Scientist: Which surface of the target does the binder cover?

Colleague: A mostly helical face of an ArsR family transcriptional regulator from Nocardiopsis, where exposed leucines lie among charged side chains. The binder is a nanobody. Every structure and effect here comes from a prediction model, with no binding measured.

Scientist: I number each chain sequentially, without an antibody scheme.

The target is: MLTSEQRLSAIQRLGRALSDPTRCRLLLALLEGPDYPAGLADRLGLTRQNVSNHLACLRDCGLVHTHARGRQVSYELVDDSLAHALEDLLQVVWGTTQPHETLTPSGEQSRAV

The starting nanobody is: QVQLQESGGGLVQAGGSLRLSCTTSGLTSRILVMSWFRQAPGEEREFVGAISLLIDNIDYADSVKGRFTISRDNAKNTFYLQMNSLKTEDTAVYYCAAKVFSRSRGERWKVYWGQGTQVTVSS

Structure prediction before any mutation:
């Protein structure tokens, strides 16, 4: 059982990891299964160096781990609990912070620039 | 549970076009990958193409690149395979498959298959 401080720290690490769009895309790709940095780079349209740097950050945050496969190293989500948490986040219906639009008589009032 | 139903197969002349549909139902919000495969008589099932829904990536087999296009209509829960410039070697039963996130202990995902639709390309 984690202490209250350890639980807060774990959530904060997750928040830092998820604050970067590339790390989010990597985590979502790994929901499909383990993959190598080269494969992730190809699928996401990123450089191998960029992908490797972000995977190192995710590993340091405790969100992914590595598995040797011959001369290559594959990455995967650390456990099923993380995968379930990520899938649940995708199911959340987020509220909007934008003002309510009305259809009469304004139509497009919500778009001020 | 995800259910898949293919349609749109048939007989077409070489050089022609055909569009296959794969309609999905059930727990479709958990689909990670939609794929097309094909199988000619006496051959193993062959990958045709796939779309990764969470990262919006589409891959094709080399044999169909530039001729086939995968697309989707989320409002209809339908995935398409547009097949252009058809060749006699494209003759096969075409299957759609869905890789679906699973919460079952000991398995992270499960693959569901449609029943297949016949495509016959005549010379």

What does R30N/R103T do? In the binder, R30 of CDR1 forms a salt bridge with target E87, while R103 of CDR3 pairs with target E87 and D88 and hydrogen-bonds to the H84 backbone.

Colleague: Predicted binding is about unchanged, so the starting design stays. The salt bridges vanish and the pose shifts, bringing binder R105 against target H84, which may compensate.

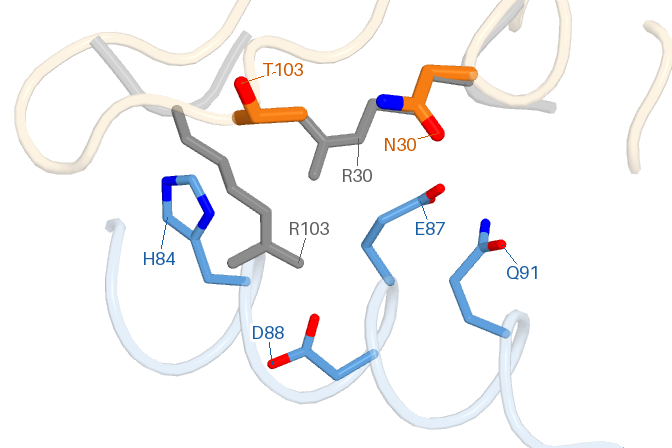
R30N/R103T near target H84, E87, D88 and Q91, with old side chains gray, new ones orange and target residues blue. Here and below, any dashes link polar atoms that lie close in one sampled model; the discussion ignores those that don't recur across predictions.

Scientist: And S29N/L54M/F101Y? Binder S29 hydrogen-bonds to target Q91, L54 in CDR2 rests on target L28, L31 and L90, and F101 lies against target L31, A83, H84 and E87.

Colleague: This candidate is a better predicted binder and becomes the best design so far. N29 still bonds to Q91, and M54 meets target L28 and E32. Y101 keeps the ring contacts and adds hydrogen bonds to H84 and the A83 and H84 backbone. Its hydroxyl plausibly helps, though the edits share the credit.

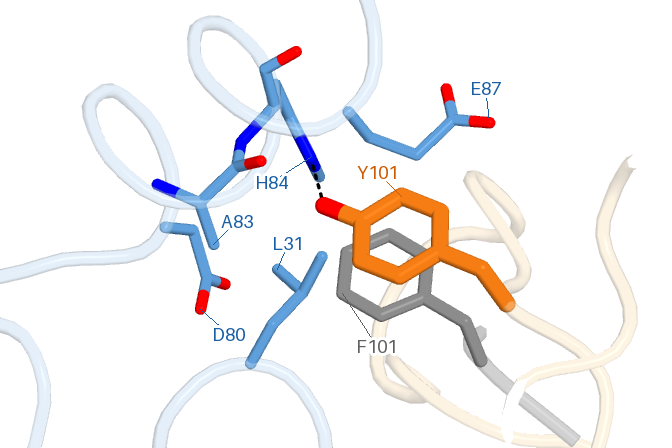
F101Y among target L31, D80, A83, H84 and E87.

Scientist: From there, what about D56Y/N57D in CDR2? Binder D56 has no lasting contact, and N57 hydrogen-bonds to target R43.

Colleague: It is predicted to bind better, and both edits carry forward. D57 forms a salt bridge with R43, and in the shifted pose binder M54 reaches target L90. Charge pairing is a likely contributor. Y56 has no regular partner, so the contacts leave its role unexplained.

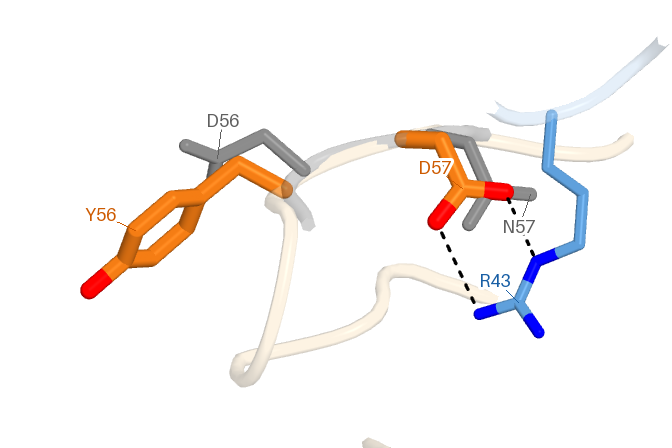
D56Y/N57D beside target R43.

Scientist: How does N29V/I55T fare? Binder N29 bonds to target Q91, and I55 nestles against target R25, A29 and R43.

Colleague: It is a much poorer predicted binder. V29 keeps only the backbone hydrogen bond to Q91. T55 bonds to R43 but leaves R25. Losing the amide at 29 or the greasy bulk at 55 could be responsible.

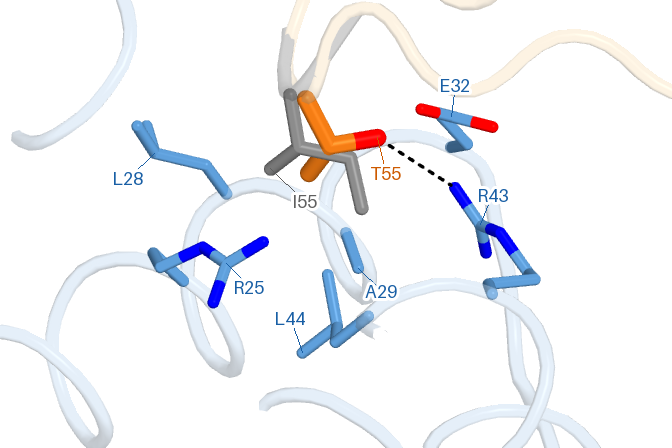
I55T amid target R25, L28, A29, E32, R43 and L44.

Scientist: N29I/I55K/R108Q alters those same positions, plus binder R108, which pairs with target D80 and touches A83.

Colleague: That is predicted to bind far worse, and the model cannot place it reliably. I can only infer why: lysine would bring positive charge near target R25 and R43, while glutamine cannot form the D80 salt bridge.

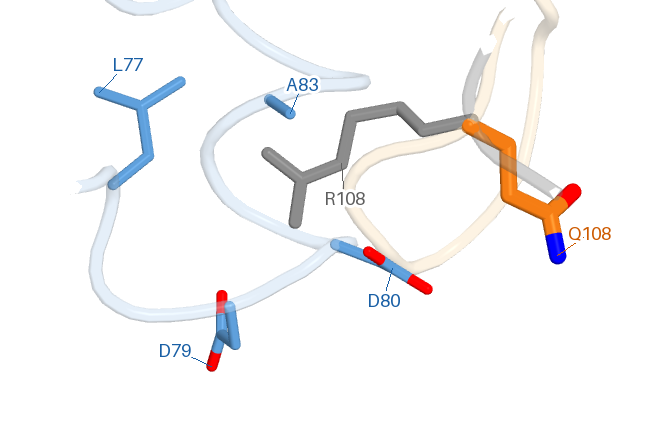
R108Q overlaid on the earlier pose, near target L77, D79, D80 and A83.

Scientist: What about I55L/D57N? Both original binder residues touch target R43, I55 by packing and D57 also by charge.

Colleague: The candidate is markedly inferior by the score. The pose moves, and N57 has a hydrogen bond in place of the salt bridge. L55 touches the same residues as isoleucine, so any cost of its different branching is not evident from the contacts.

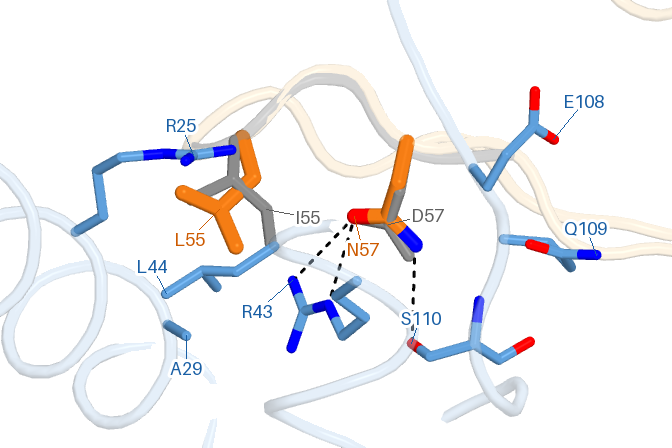
I55L/D57N near target R25, A29, R43 and L44, with the old binder overlaid on the new pose.

Scientist: And R30L/S52P? Binder R30 now only grazes target E87, and S52 hydrogen-bonds to target E32.

Colleague: It is predicted to bind much worse, with no dependable placement. Proline lacks the hydroxyl for E32 and may distort CDR2, though the leucine could also contribute.

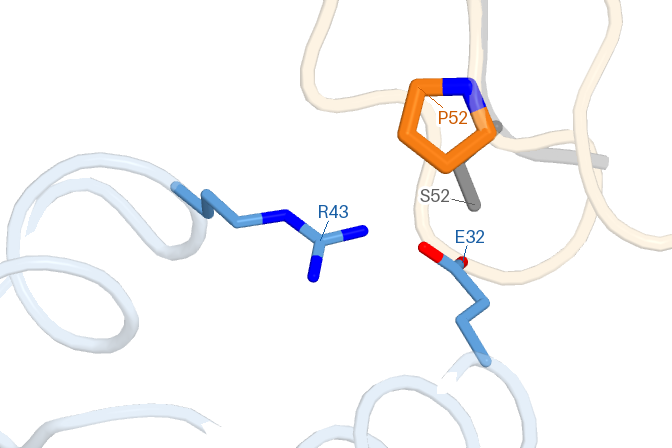
S52P overlaid on the earlier pose, beside target E32 and R43.

Scientist: Take I55L/D57G/S102N. Binder I55 and D57 flank target R43, and S102 brushes target H84.

Colleague: A far poorer predicted binder results, and its position is uncertain. Glycine removes the charge facing R43 and may loosen the loop, but I cannot separate that from the other edits.

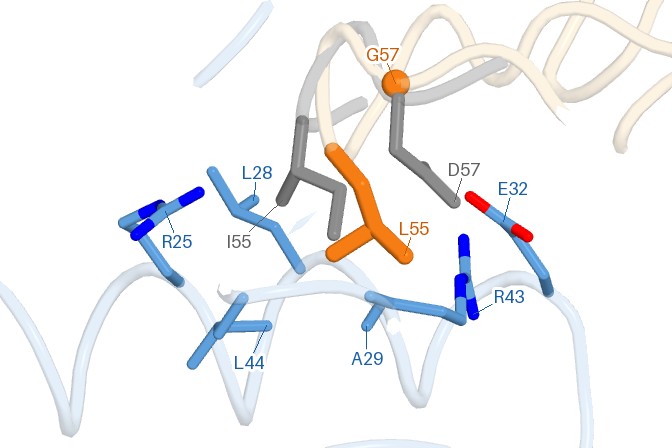
I55L/D57G overlaid on the earlier pose, near target R25, A29, R43 and L44.

Scientist: N29S/M54L/D57N restores starting residues. Binder N29 holds target Q91, M54 spans target L28, E32 and L90, and D57 pairs with target R43.

Colleague: This is predicted to bind worse. S29 loses Q91, L54 trades E32 for target L31, and N57 bonds to the R43 backbone without a salt bridge. Binder R103 also loses its bonds to target H84 and E87, so the effect seems to spread across the interface.

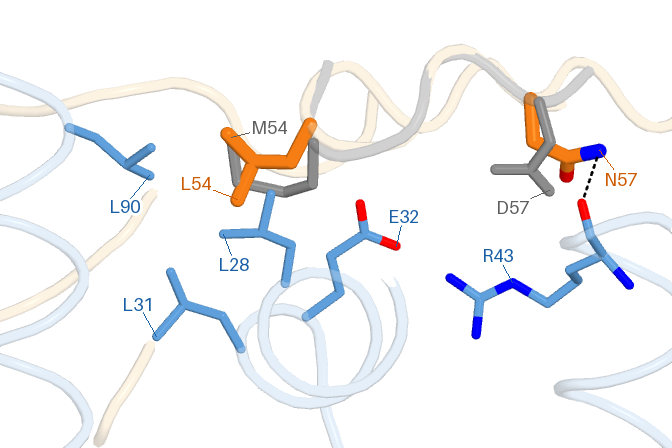
M54L/D57N with target L28, L31, E32, R43 and L90.

Scientist: What of Y101Q/R108M/W109Q in CDR3? Binder Y101 sits against target L31, A83, H84 and E87, R108 pairs with target D80, and W109 covers target L31, E32 and G33.

Colleague: It is inferior by the score. Q101 retains only E87. M108 spreads over target L77, D79, D80 and A83, and Q109 keeps the hydrogen bond to the L31 backbone but covers less surface. The new contacts apparently do not repay the lost rings and charge.

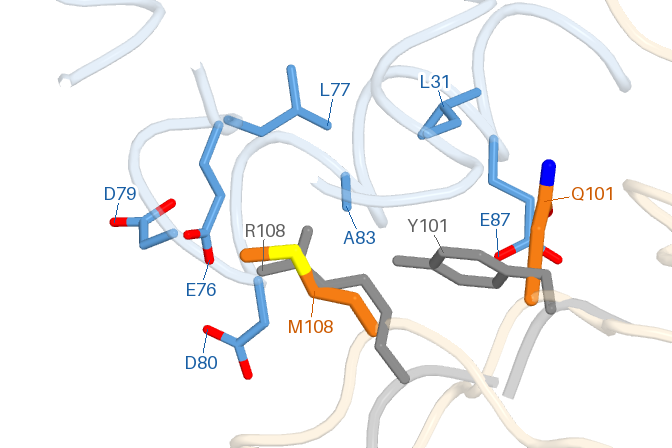
Y101Q/R108M near target L31, L77, D79, D80, A83 and E87.

Scientist: And S52D/M54S? Binder S52 bonds to target E32, which M54 touches along with target L28 and L90.

Colleague: The candidate is predicted to bind far worse, and no trustworthy complex emerges. Aspartate would probably repel E32, and serine offers little to cover the leucines.

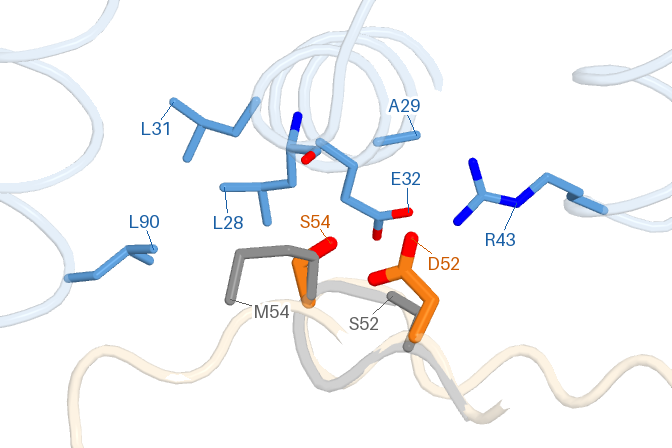
S52D/M54S overlaid on the earlier pose, near target L28, L31, E32 and L90.

Scientist: How about S52W/I55V? Again binder S52 faces target E32, and I55 meets target R25, A29 and R43.

Colleague: It is greatly inferior by the score, with an unresolved pose. Tryptophan may crowd E32, and valine may underfill the space at 55. Proline, aspartate and tryptophan at 52 all lack serine's small hydroxyl side chain, which might be the common problem.

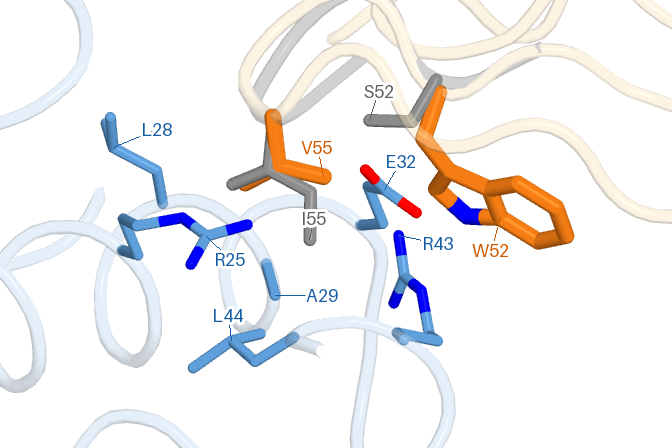
S52W/I55V overlaid on the earlier pose, near target R25, A29, E32 and R43.

Scientist: Consider K99R/R103T/W109K. Binder K99 bonds to the target's E32 backbone, R103 engages target H84, E87 and D88, and W109 lies over target L31, E32 and G33.

Colleague: That is a much poorer predicted binder, which the model cannot dock with confidence. R103T appears earlier without a net cost, so suspicion leans toward the edits around E32, although the surrounding design differs.

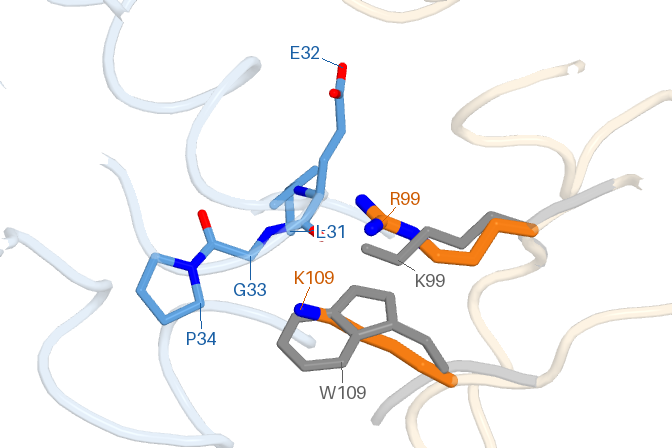
K99R/W109K overlaid on the earlier pose, by target L31, E32, G33 and P34.

Scientist: And I55R/R103K? Binder I55 lies against target R25 and R43, and R103 pairs with target E87 and D88.

Colleague: It is predicted to bind much worse, without a reliable arrangement. Lysine preserves the charge at 103, so an arginine placed among the target's arginines seems the likelier cause.

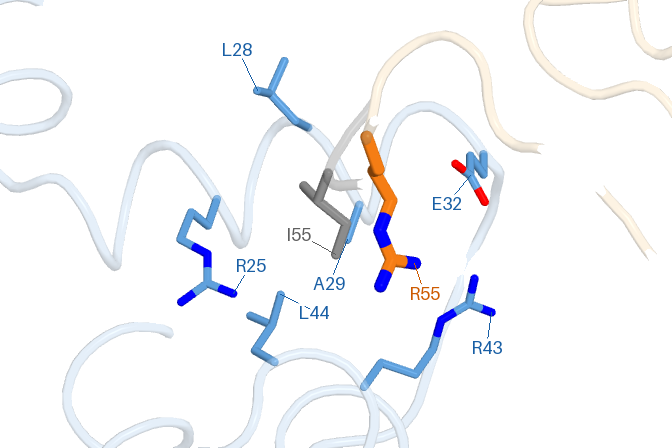
I55R amid target R25, L28, A29, E32, R43 and L44.

Scientist: What happens with R30G/M54L/Y101F? Binder R30 skims target E87, M54 touches target L28, E32 and L90, and Y101 bonds to target A83 and H84.

Colleague: It is a poorer predicted binder. G30 still hardly meets E87, L54 touches only target L28 and L31, and F101 keeps the packing without the hydrogen bonds. Binder R103 loses bonds to H84 and E87 too. Weaker polar anchoring on that helix may explain it.

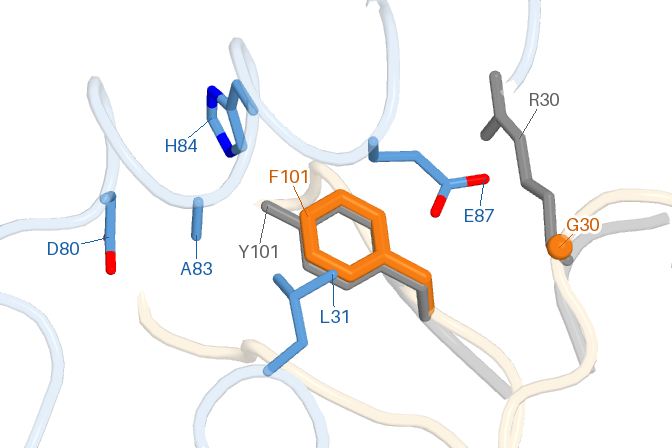
R30G/Y101F near target L31, D80, A83, H84 and E87.

Scientist: And N29S/R30Y/Y101L? Binder N29 bonds to target Q91, R30 is at the edge of target E87, and Y101 grips target A83 and H84.

Colleague: By the score it is roughly level, so the best design so far stands. S29 loses Q91 and L101 makes no hydrogen bonds. However, Y30 lies against target L90 and Q91 and bonds to E87 and the L90 backbone, perhaps offsetting those losses.

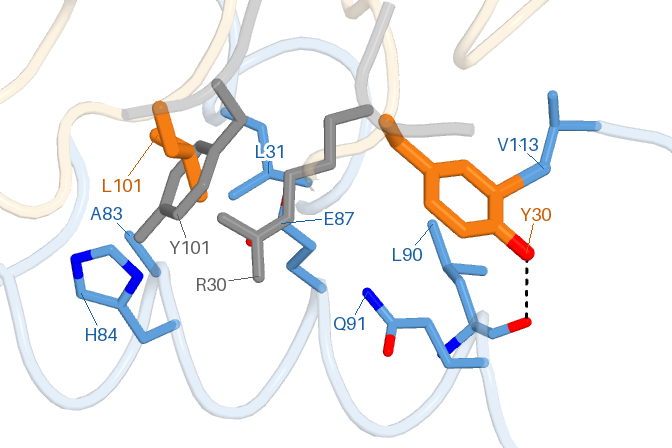
R30Y/Y101L with target L31, A83, H84, E87, L90 and Q91.

Scientist: What about just N29S/M54L, where binder N29 holds target Q91 and M54 reaches target L28, E32 and L90?

Colleague: That candidate is predicted to bind worse. The pose shifts, S29 has no persistent contact, and L54 touches only target L28 and L31. Since binder Y101 and D57 remain, asparagine at 29, methionine at 54, or both appear to matter in their own right.

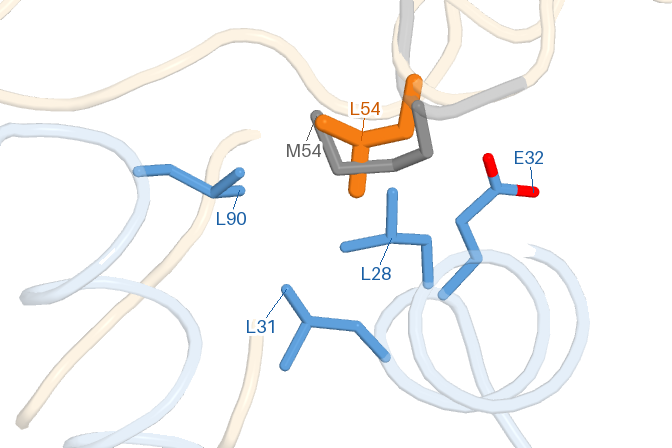
M54L beside target L28, L31, E32 and L90.

Scientist: And N29S/L32E? Binder N29 bonds to target Q91, and binder L32 leans on target E32.

Colleague: It is far inferior by the score, with no credible placement. Other candidates with N29S suffer less, which points to the new glutamate, probably repelled by target E32.

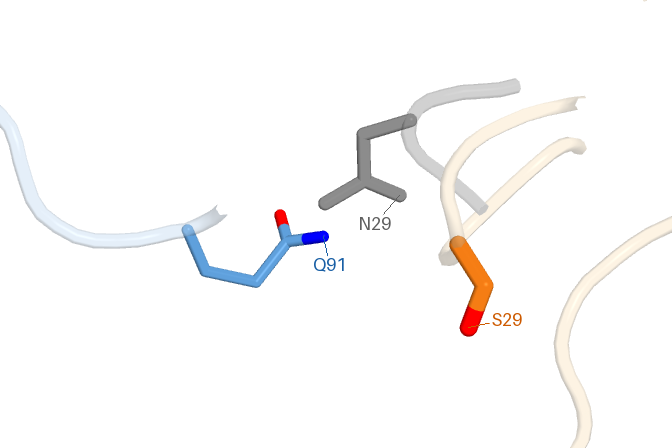
N29S overlaid on the earlier pose, near target Q91.

Scientist: How does R30K/V111Y do? Binder R30 makes only glancing contact with target E87, and V111 in CDR3 has no steady partner.

Colleague: It is a better predicted binder, and both edits are kept. The pose shifts, and K30 forms a salt bridge with E87, a plausible source of the gain. Y111 stays clear of the target, so any contribution from it is presumably indirect.

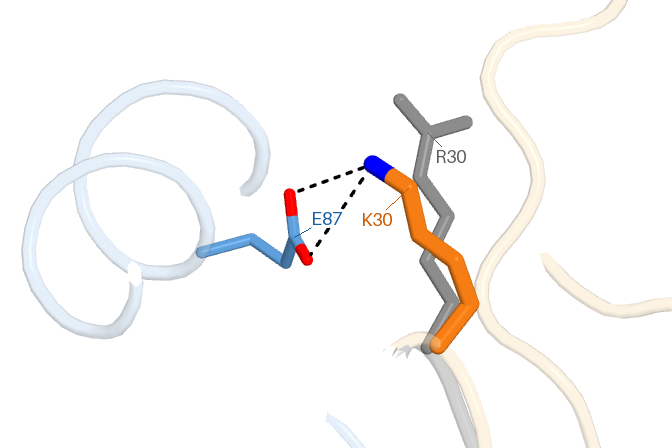
R30K beside target E87, with the old binder overlaid on the new pose.

Scientist: Which design is best overall?

Colleague: That last candidate, carrying S29N/R30K/L54M/D56Y/N57D/F101Y/V111Y. It is predicted to bind far better than the start, with a confidently modelled interface in which binder Y56 also touches target L103.

Its sequence is: QVQLQESGGGLVQAGGSLRLSCTTSGLTNKILVMSWFRQAPGEEREFVGAISLMIYDIDYADSVKGRFTISRDNAKNTFYLQMNSLKTEDTAVYYCAAKVYSRSRGERWKYYWGQGTQVTVSS

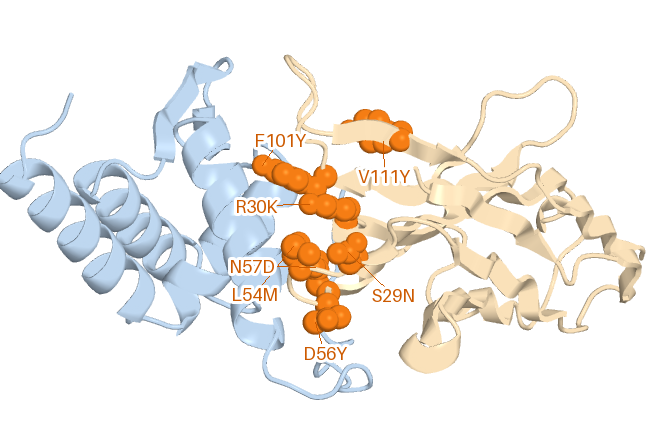
The final complex, with the target pale blue, the binder pale orange and side chains that differ from the start as orange spheres.

Scientist: So what does this target want from a binder?

Colleague: The predictions favor charge matching around a hydrophobic center, though grouped edits leave individual credit uncertain. Binder D57 suits target R43, while binder K30, R103 and R108 suit the acidic stretch of target D80, E87 and D88. Between them, binder M54 covers target L28 and L90, and I55 fits against target R25 and R43. Every candidate replacing that isoleucine fares far worse.

Around target E32, the predictions favor a small hydroxyl at binder 52, leucine at 32, lysine at 99 and tryptophan at 109. Binder N29 supplies an amide for target Q91, and Y101 a ring and hydroxyl for target A83 and H84, though tyrosine at 30 may compensate for their loss. They disfavor acids facing target E32, positive charge at binder 55, bulk or proline at 52, and a small polar residue at 54.